User: A phenylalanine on one strand of my target, the single-stranded DNA-binding protein of Gallibacterium, stands out in the site facing a 78-residue helical minibinder.

Target: MAGINKVIIVGNIGNIDVKIFQNGSIANLSVATSENWVDKETQQKKERTEWHRVIFYGRLAEIVQQYLQRGAKIYVEGKLRTRSYESQGVTHYITEIIGEQLQMLSSKGQTAATTDKQAATNIPTDDCPPFPV

Starting binder: DPDEERAFNTHWNILTYYDFFIEMYEENGDGEEALKLFDEAVGEAMDNFDEMSDNEEYRKELEEFYEEMRAKMKEALQ

Backbone model:
């Protein structure tokens, strides 16, 4: 029975591991997303950061190698996959996002002077090519 | 624990290489080349771990995992 398996995240890259082979390429990334809220009982701002495991194959992996580095902000669309493996009699589970689309969002618009201006002034889209697929 | 995070990322890399090279074998049919490239990729991942950590317990666990995955790959490539 068909269903929907869709993940969309925007976050910052932590670790990157890219391997380029003659017949294919892979990239393993960690990507951080953050949520913020105010605790109603204490009135304190709270923050929770979640790390996601993202895999890109092929052209997308090559784009990661060519244009992205630790700290870059990216948009990812993909699907969840959970794998298991056994090691020394213990079953481990890894949940991954298989990346299907990637867009670079890193921008100079995060400078203090730019925060008073709209993002349209400082981010040249020419330096972040759109990635069809 | 930074060493725990590094070890987990290395496990993840090894598992990802396993899947990738199994798929490469299924597409290209050269199991000896797939295993060779798997060994090379894992070697680089282990070297990177060693540059960032001197934790012998995690290092031993990574080696055991690699040996397990390698055996599974050899079996699958027959």

How do they meet?

Model: All structures and outcomes here are computed, and none rests on a binding measurement. That residue is the target's Phe21, contacted by the binder's Phe20 and Phe21. The binder's first helix lies across the target's strands and makes most of the contacts, with a few from its second and third helices.

User: For the first trial, should Thr16Ser bind worse than the starting design?

Model: No, it is predicted to bind better, and it becomes the working design. On the first helix, serine keeps threonine's hydrogen bonds to the target's Asn28 and Arg83 but no longer packs against Asn28. The hydroxyl seems sufficient, though the contacts don't explain the gain.

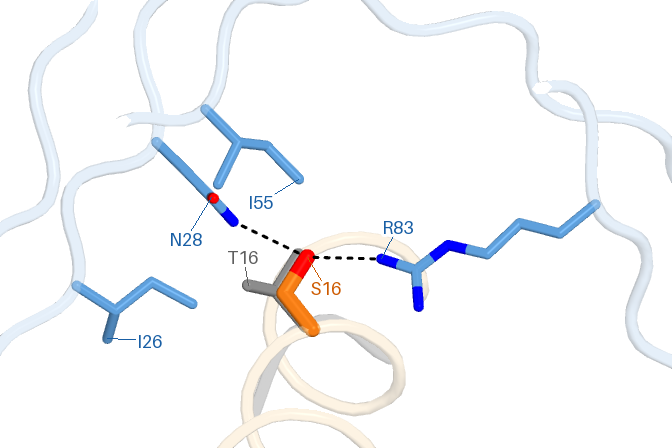
Thr16Ser near the target's Asn28 and Arg83, with the old side chain gray, the new one orange and target residues blue. The close-ups each come from a single predicted structure, whose polar contacts are dashed; a bond that most other predictions lack is treated as absent in the text.

User: Is binding diminished by Asn9Arg?

Model: No, predicted binding is enhanced, and the substitution is kept. Asparagine, on the first helix, rests against the target's Phe131. Arginine instead packs on and hydrogen-bonds to the target's Asn15 and forms a salt bridge with Asp17, a charge pairing that probably helps. The binder's Asn13 also replaces its Tyr17 in hydrogen-bonding to Asp17.

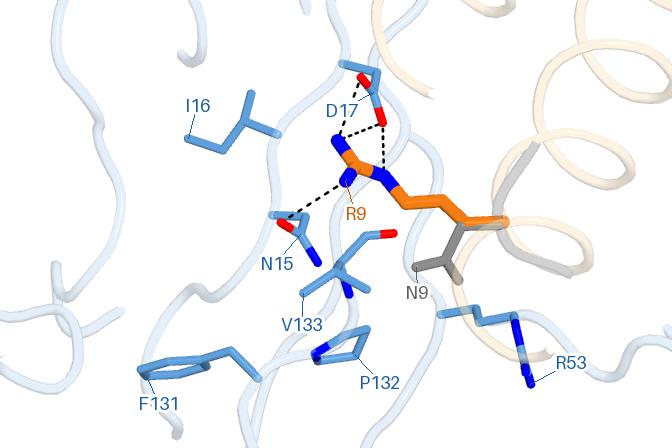
Asn9Arg with the target's Asn15, Asp17 and Phe131.

User: Is Pro2Lys/His11Phe predicted to be the better binder?

Model: No, it is predicted to be far worse. In the working design's first helix, Pro2 grazes the target's Val133 and His11 packs on its Tyr85. The variant cannot be placed reliably on the target, so neither substitution can be singled out.

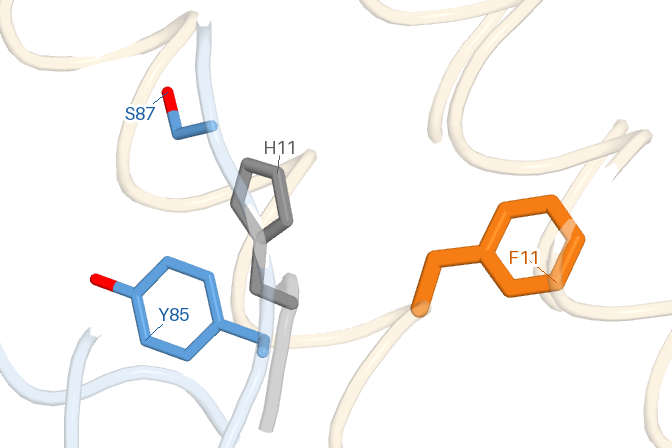
His11Phe beside the target's Tyr85 and Ser87.

User: True or false: Asn13Leu/Leu15Met changes binding very little.

Model: False; predicted binding improves greatly, and both substitutions join the working design. Leu13 gives up asparagine's hydrogen bonds to the target's Asp17 and Asn28 and packs against both. Met15 keeps leucine's contact with the target's Arg83 and adds Tyr85. The binder's Arg9 also gains a hydrogen bond to the Asn28 backbone. The helix may sit more snugly, but this trial cannot divide the credit.

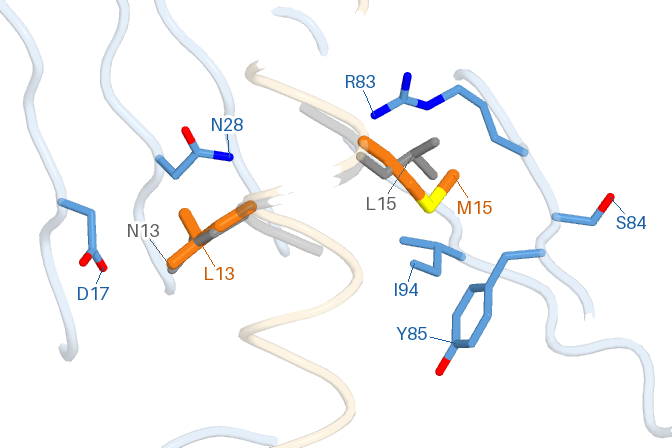
Asn13Leu/Leu15Met with the target's Asp17, Asn28, Arg83 and Tyr85.

User: After His11Asn, does the binder bind more or less avidly?

Model: Neither, by prediction, so His11 stays. Asparagine packs on the target's Tyr85 as histidine does, and its added hydrogen bond to that residue brings no evident benefit.

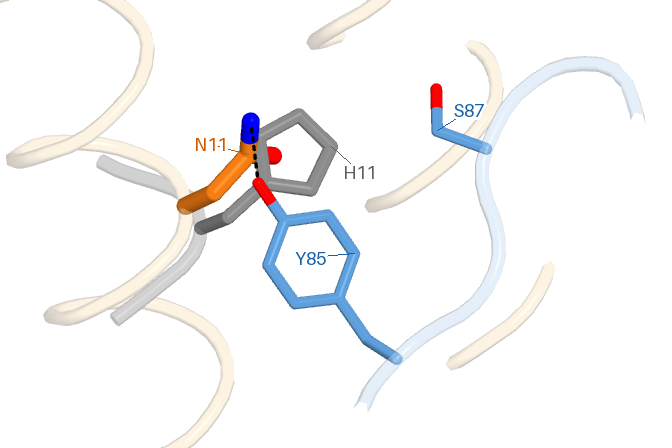
His11Asn beside the target's Tyr85 and Ser87.

User: Before I order Glu64Asp, does it hurt binding?

Model: No, it is expected to be essentially neutral and is not kept. Either acid, on the third helix, only brushes the target's loop residue Gln88, so shortening it probably costs little.

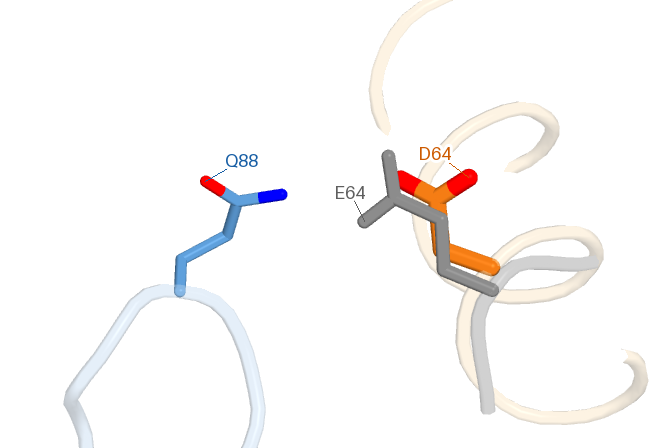
Glu64Asp near the target's Gln88.

User: Should Glu64Phe bind worse than the working design?

Model: No, the prediction is about the same, and Glu64 stays. The ring trades a faint contact with the target's Gln88 for no lasting one, suggesting that this position is peripheral.

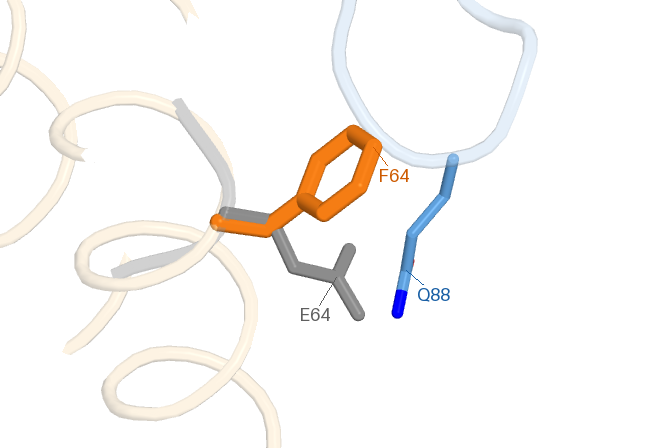
Glu64Phe near the target's Gln88.

User: Is binding diminished in the Arg9Gln variant?

Model: Yes, predicted binding is diminished. Neutral glutamine scarcely reaches the target's Asp17. It loses arginine's salt bridge there, the packing on Asn15 and the hydrogen bond to the Asn28 backbone, so charge and reach may both matter.

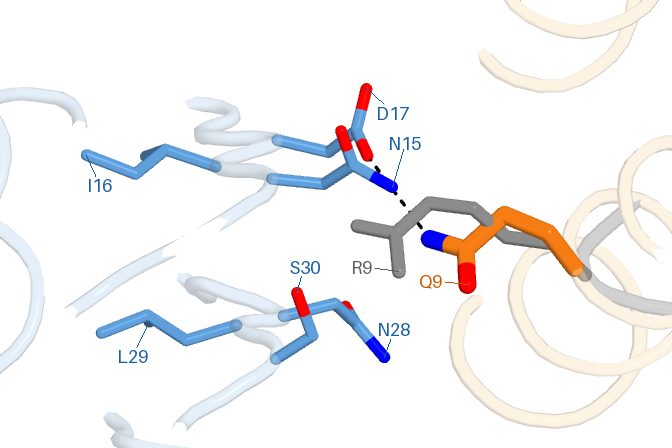
Arg9Gln with the target's Asn15, Asp17 and Asn28.

User: Is Phe65Trp predicted to be the better binder?

Model: No, it is predicted to be comparable, and Phe65 remains. Either ring packs on the target's Tyr85 from the third helix, and the larger one finds no new partner.

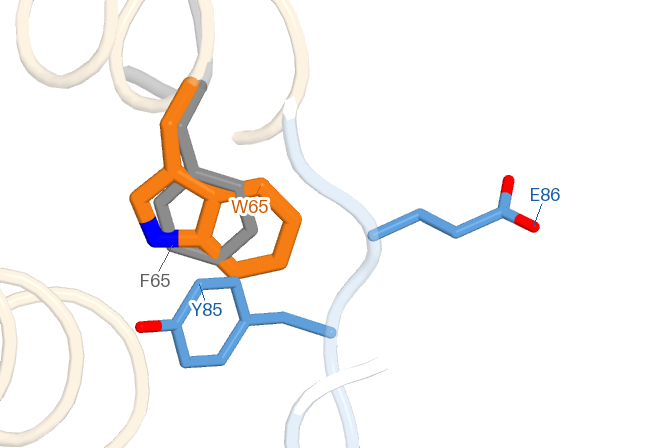
Phe65Trp beside the target's Tyr85 and Glu86.

User: True or false: Phe21Leu/Phe65Glu changes binding very little.

Model: False; computed binding deteriorates. The binder's Leu21 still packs on the target's Phe21, but Glu65 hardly contacts the target's Tyr85. Each substitution removes a ring from beside a target aromatic, so either could be responsible.

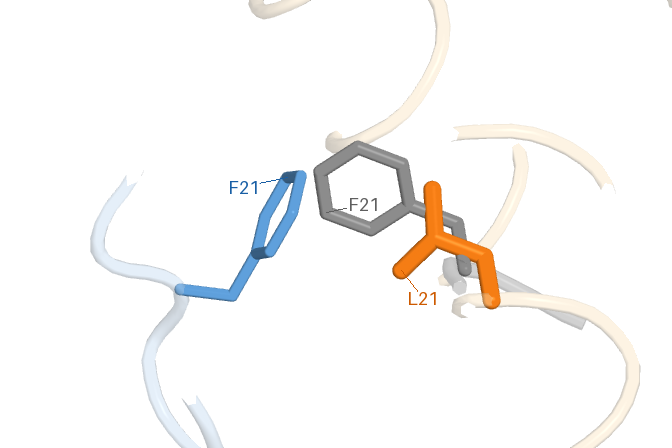
The binder's Phe21Leu against the target's Phe21.

User: After Met15Gln, is binding more or less avid?

Model: Less avid, the prediction suggests. Glutamine still packs on the target's Arg83, hydrogen-bonds to it through its own backbone, and bonds to the backbone of the target's Ser84. However, methionine's packing on Tyr85 is gone, and polar contacts apparently don't make up for that nonpolar one.

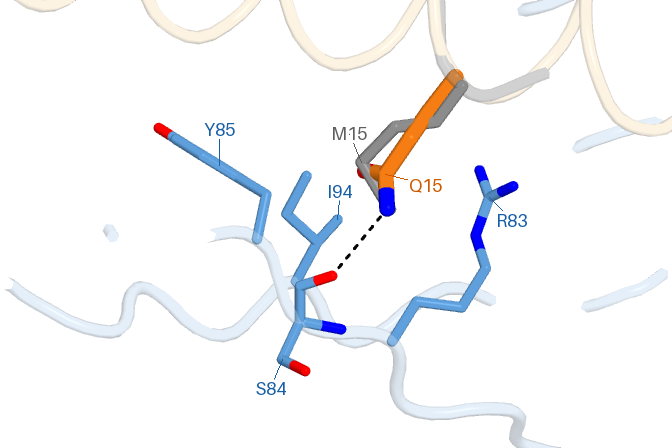
Met15Gln with the target's Arg83, Ser84 and Tyr85.

User: Before Trp12Met goes on the order sheet, does it hurt binding?

Model: Yes, predicted binding suffers badly. From the first helix, tryptophan spreads over the target's Asn28, Arg53, Val54, Ile55 and Ile94 and hydrogen-bonds to Glu96. Methionine, lacking the broad ring and its NH donor, keeps only Arg53. The binder's Arg9 also loses its bonds to Asp17 and Asn28, suggesting that tryptophan positions the helix.

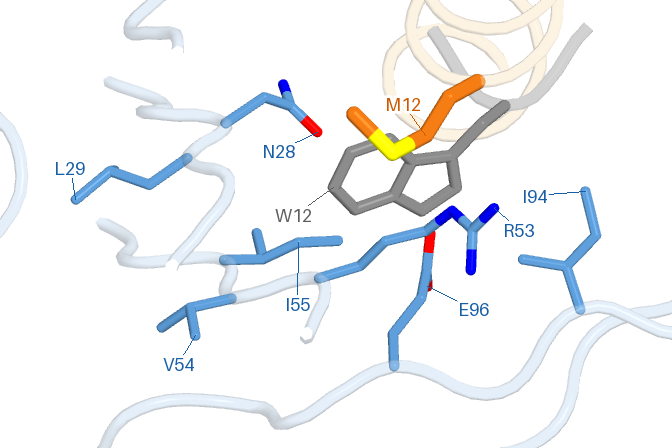
Trp12Met with the target's Asn28, Arg53, Val54, Ile55, Ile94 and Glu96.

User: Should Arg9Lys bind worse than the working design?

Model: Yes, it is predicted to be worse. Lysine keeps the salt bridge to the target's Asp17 but loses the contacts with Asn15 and the Asn28 backbone. Charge alone seems insufficient, since arginine's flat guanidinium group can engage several partners at once.

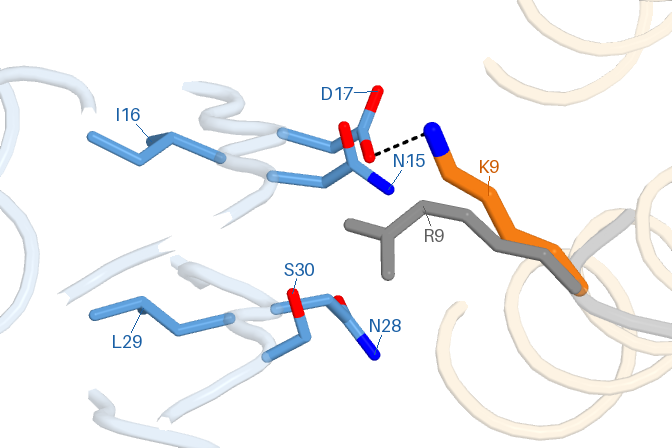
Arg9Lys with the target's Asn15, Asp17 and Asn28.

User: Is binding diminished by Met15Leu?

Model: No, predicted binding is undiminished, though Met15 stays. Both nonpolar side chains pack on the target's Arg83 and Tyr85. Because this restores the original leucine at no evident cost, Asn13Leu probably accounts for most of the large gain from Asn13Leu/Leu15Met.

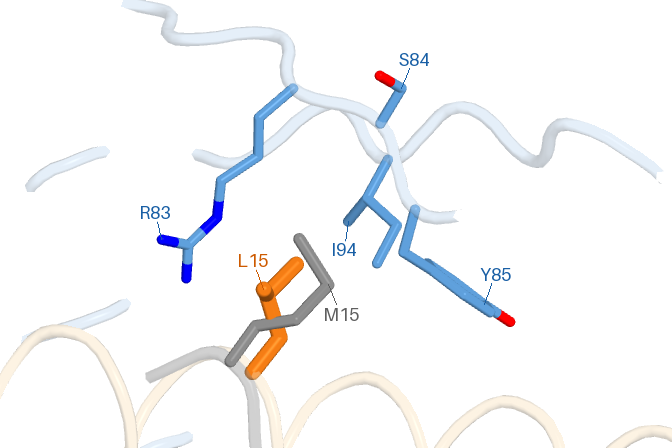
Met15Leu with the target's Arg83 and Tyr85.

User: Is His11Phe/Leu13Tyr predicted to be the better binder?

Model: No, it is predicted to be far worse. Phe11 still packs on the target's Tyr85, and Tyr13 on Asp17 and Asn28, but the binder's Arg9 loses its bonds to the latter two. The bulky tyrosine may crowd it out. Still, His11Phe appears in the other pair that fares this poorly, so the cause is unresolved.

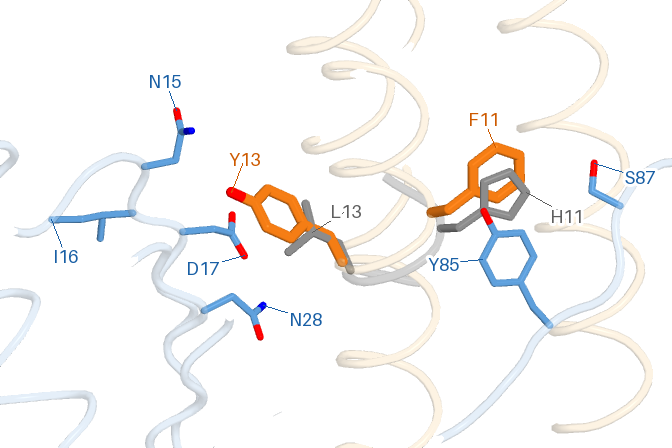
His11Phe/Leu13Tyr with the target's Asp17, Asn28 and Tyr85.

User: True or false: Trp12Tyr/Phe65Trp changes binding very little.

Model: False; predicted binding deteriorates sharply. Trp65 keeps the contact with the target's Tyr85 and is neutral alone, which points to Trp12Tyr. Tyrosine retains the target's Arg53, Ile94 and the hydrogen bond to Glu96, but loses Asn28, Val54 and Ile55. A single ring seems too small for this patch.

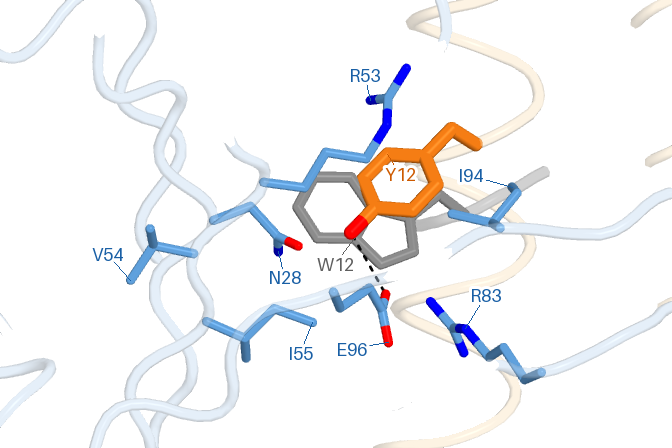
Trp12Tyr with the target's Asn28, Arg53, Val54, Ile55, Ile94 and Glu96.

User: After His11Leu, does the binder bind more or less avidly?

Model: Apparently neither; modelled binding looks unchanged, and His11 stays. Leucine packs on the target's Tyr85 as histidine and asparagine do, so that contact seems not to need a polar group.

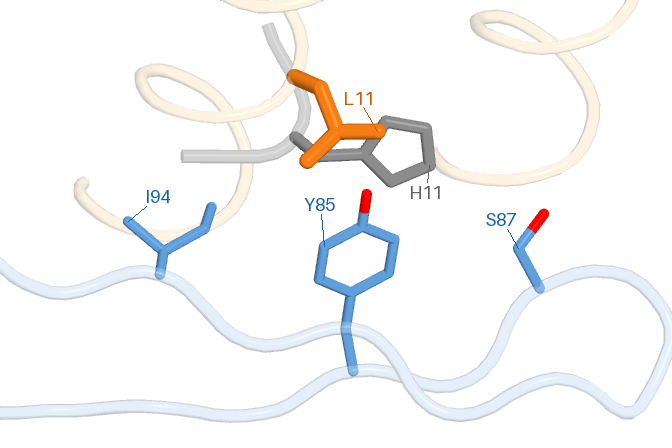
His11Leu with the target's Tyr85, Ser87 and Ile94.

User: Before I order Leu37Ile, does it hurt binding?

Model: Yes, binding is expected to suffer. Both side chains pack on the target's Phe21 from the second helix, so the contacts offer no clear reason. Isoleucine's branch near the backbone may suit the helix less well.

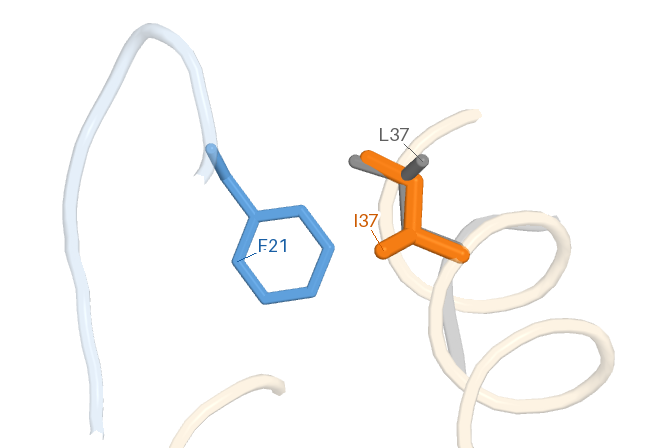
Leu37Ile beside the target's Phe21.

User: Which design comes out best, and what does this target want?

Model: The best carries Asn9Arg/Asn13Leu/Leu15Met/Thr16Ser. It is predicted to bind far better than the start, with a confidently modelled interface.

Final binder: DPDEERAFRTHWLIMSYYDFFIEMYEENGDGEEALKLFDEAVGEAMDNFDEMSDNEEYRKELEEFYEEMRAKMKEALQ

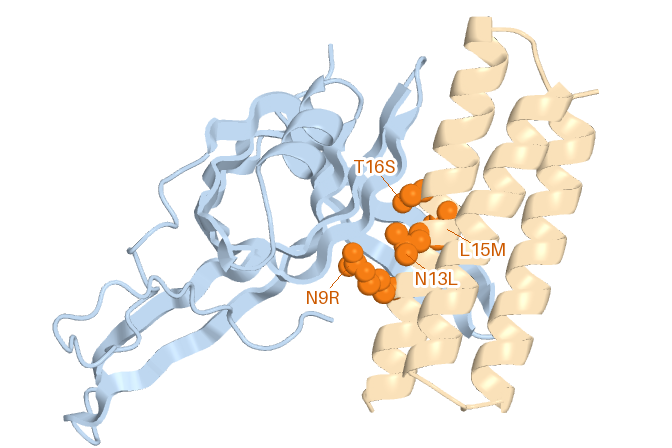
The final complex, with the target pale blue, the binder pale orange and side chains that differ from the start as orange spheres.

The predictions favor a first helix anchored by Trp12, whose broad ring covers the target's strands around Ile55 and Ile94 and bonds to Glu96. Beside it, they favor Arg9 to link the target's Asn15, Asp17 and Asn28, and Leu13 to pack on Asp17 and Asn28. Binder position 15 does best with methionine or leucine against the target's Arg83 and Tyr85, and position 16 with a small serine bonding to Asn28.

The binder's Phe20, Phe21, Met24 and Leu37 gather around the target's Phe21, while its Asp19 and Glu44 pair with the target's Arg83 and Lys19. Of these, only Leu37 is tested alone. Binder position 64 is permissive, 65 accepts phenylalanine or tryptophan, and 11 accepts histidine, asparagine or leucine.

The predictions argue against smaller side chains at binder position 12, lysine or glutamine at 9, glutamine at 15 and isoleucine at 37. Pro2Lys, His11Phe, Leu13Tyr, Phe21Leu and Phe65Glu deserve caution, although each appears only in a pair.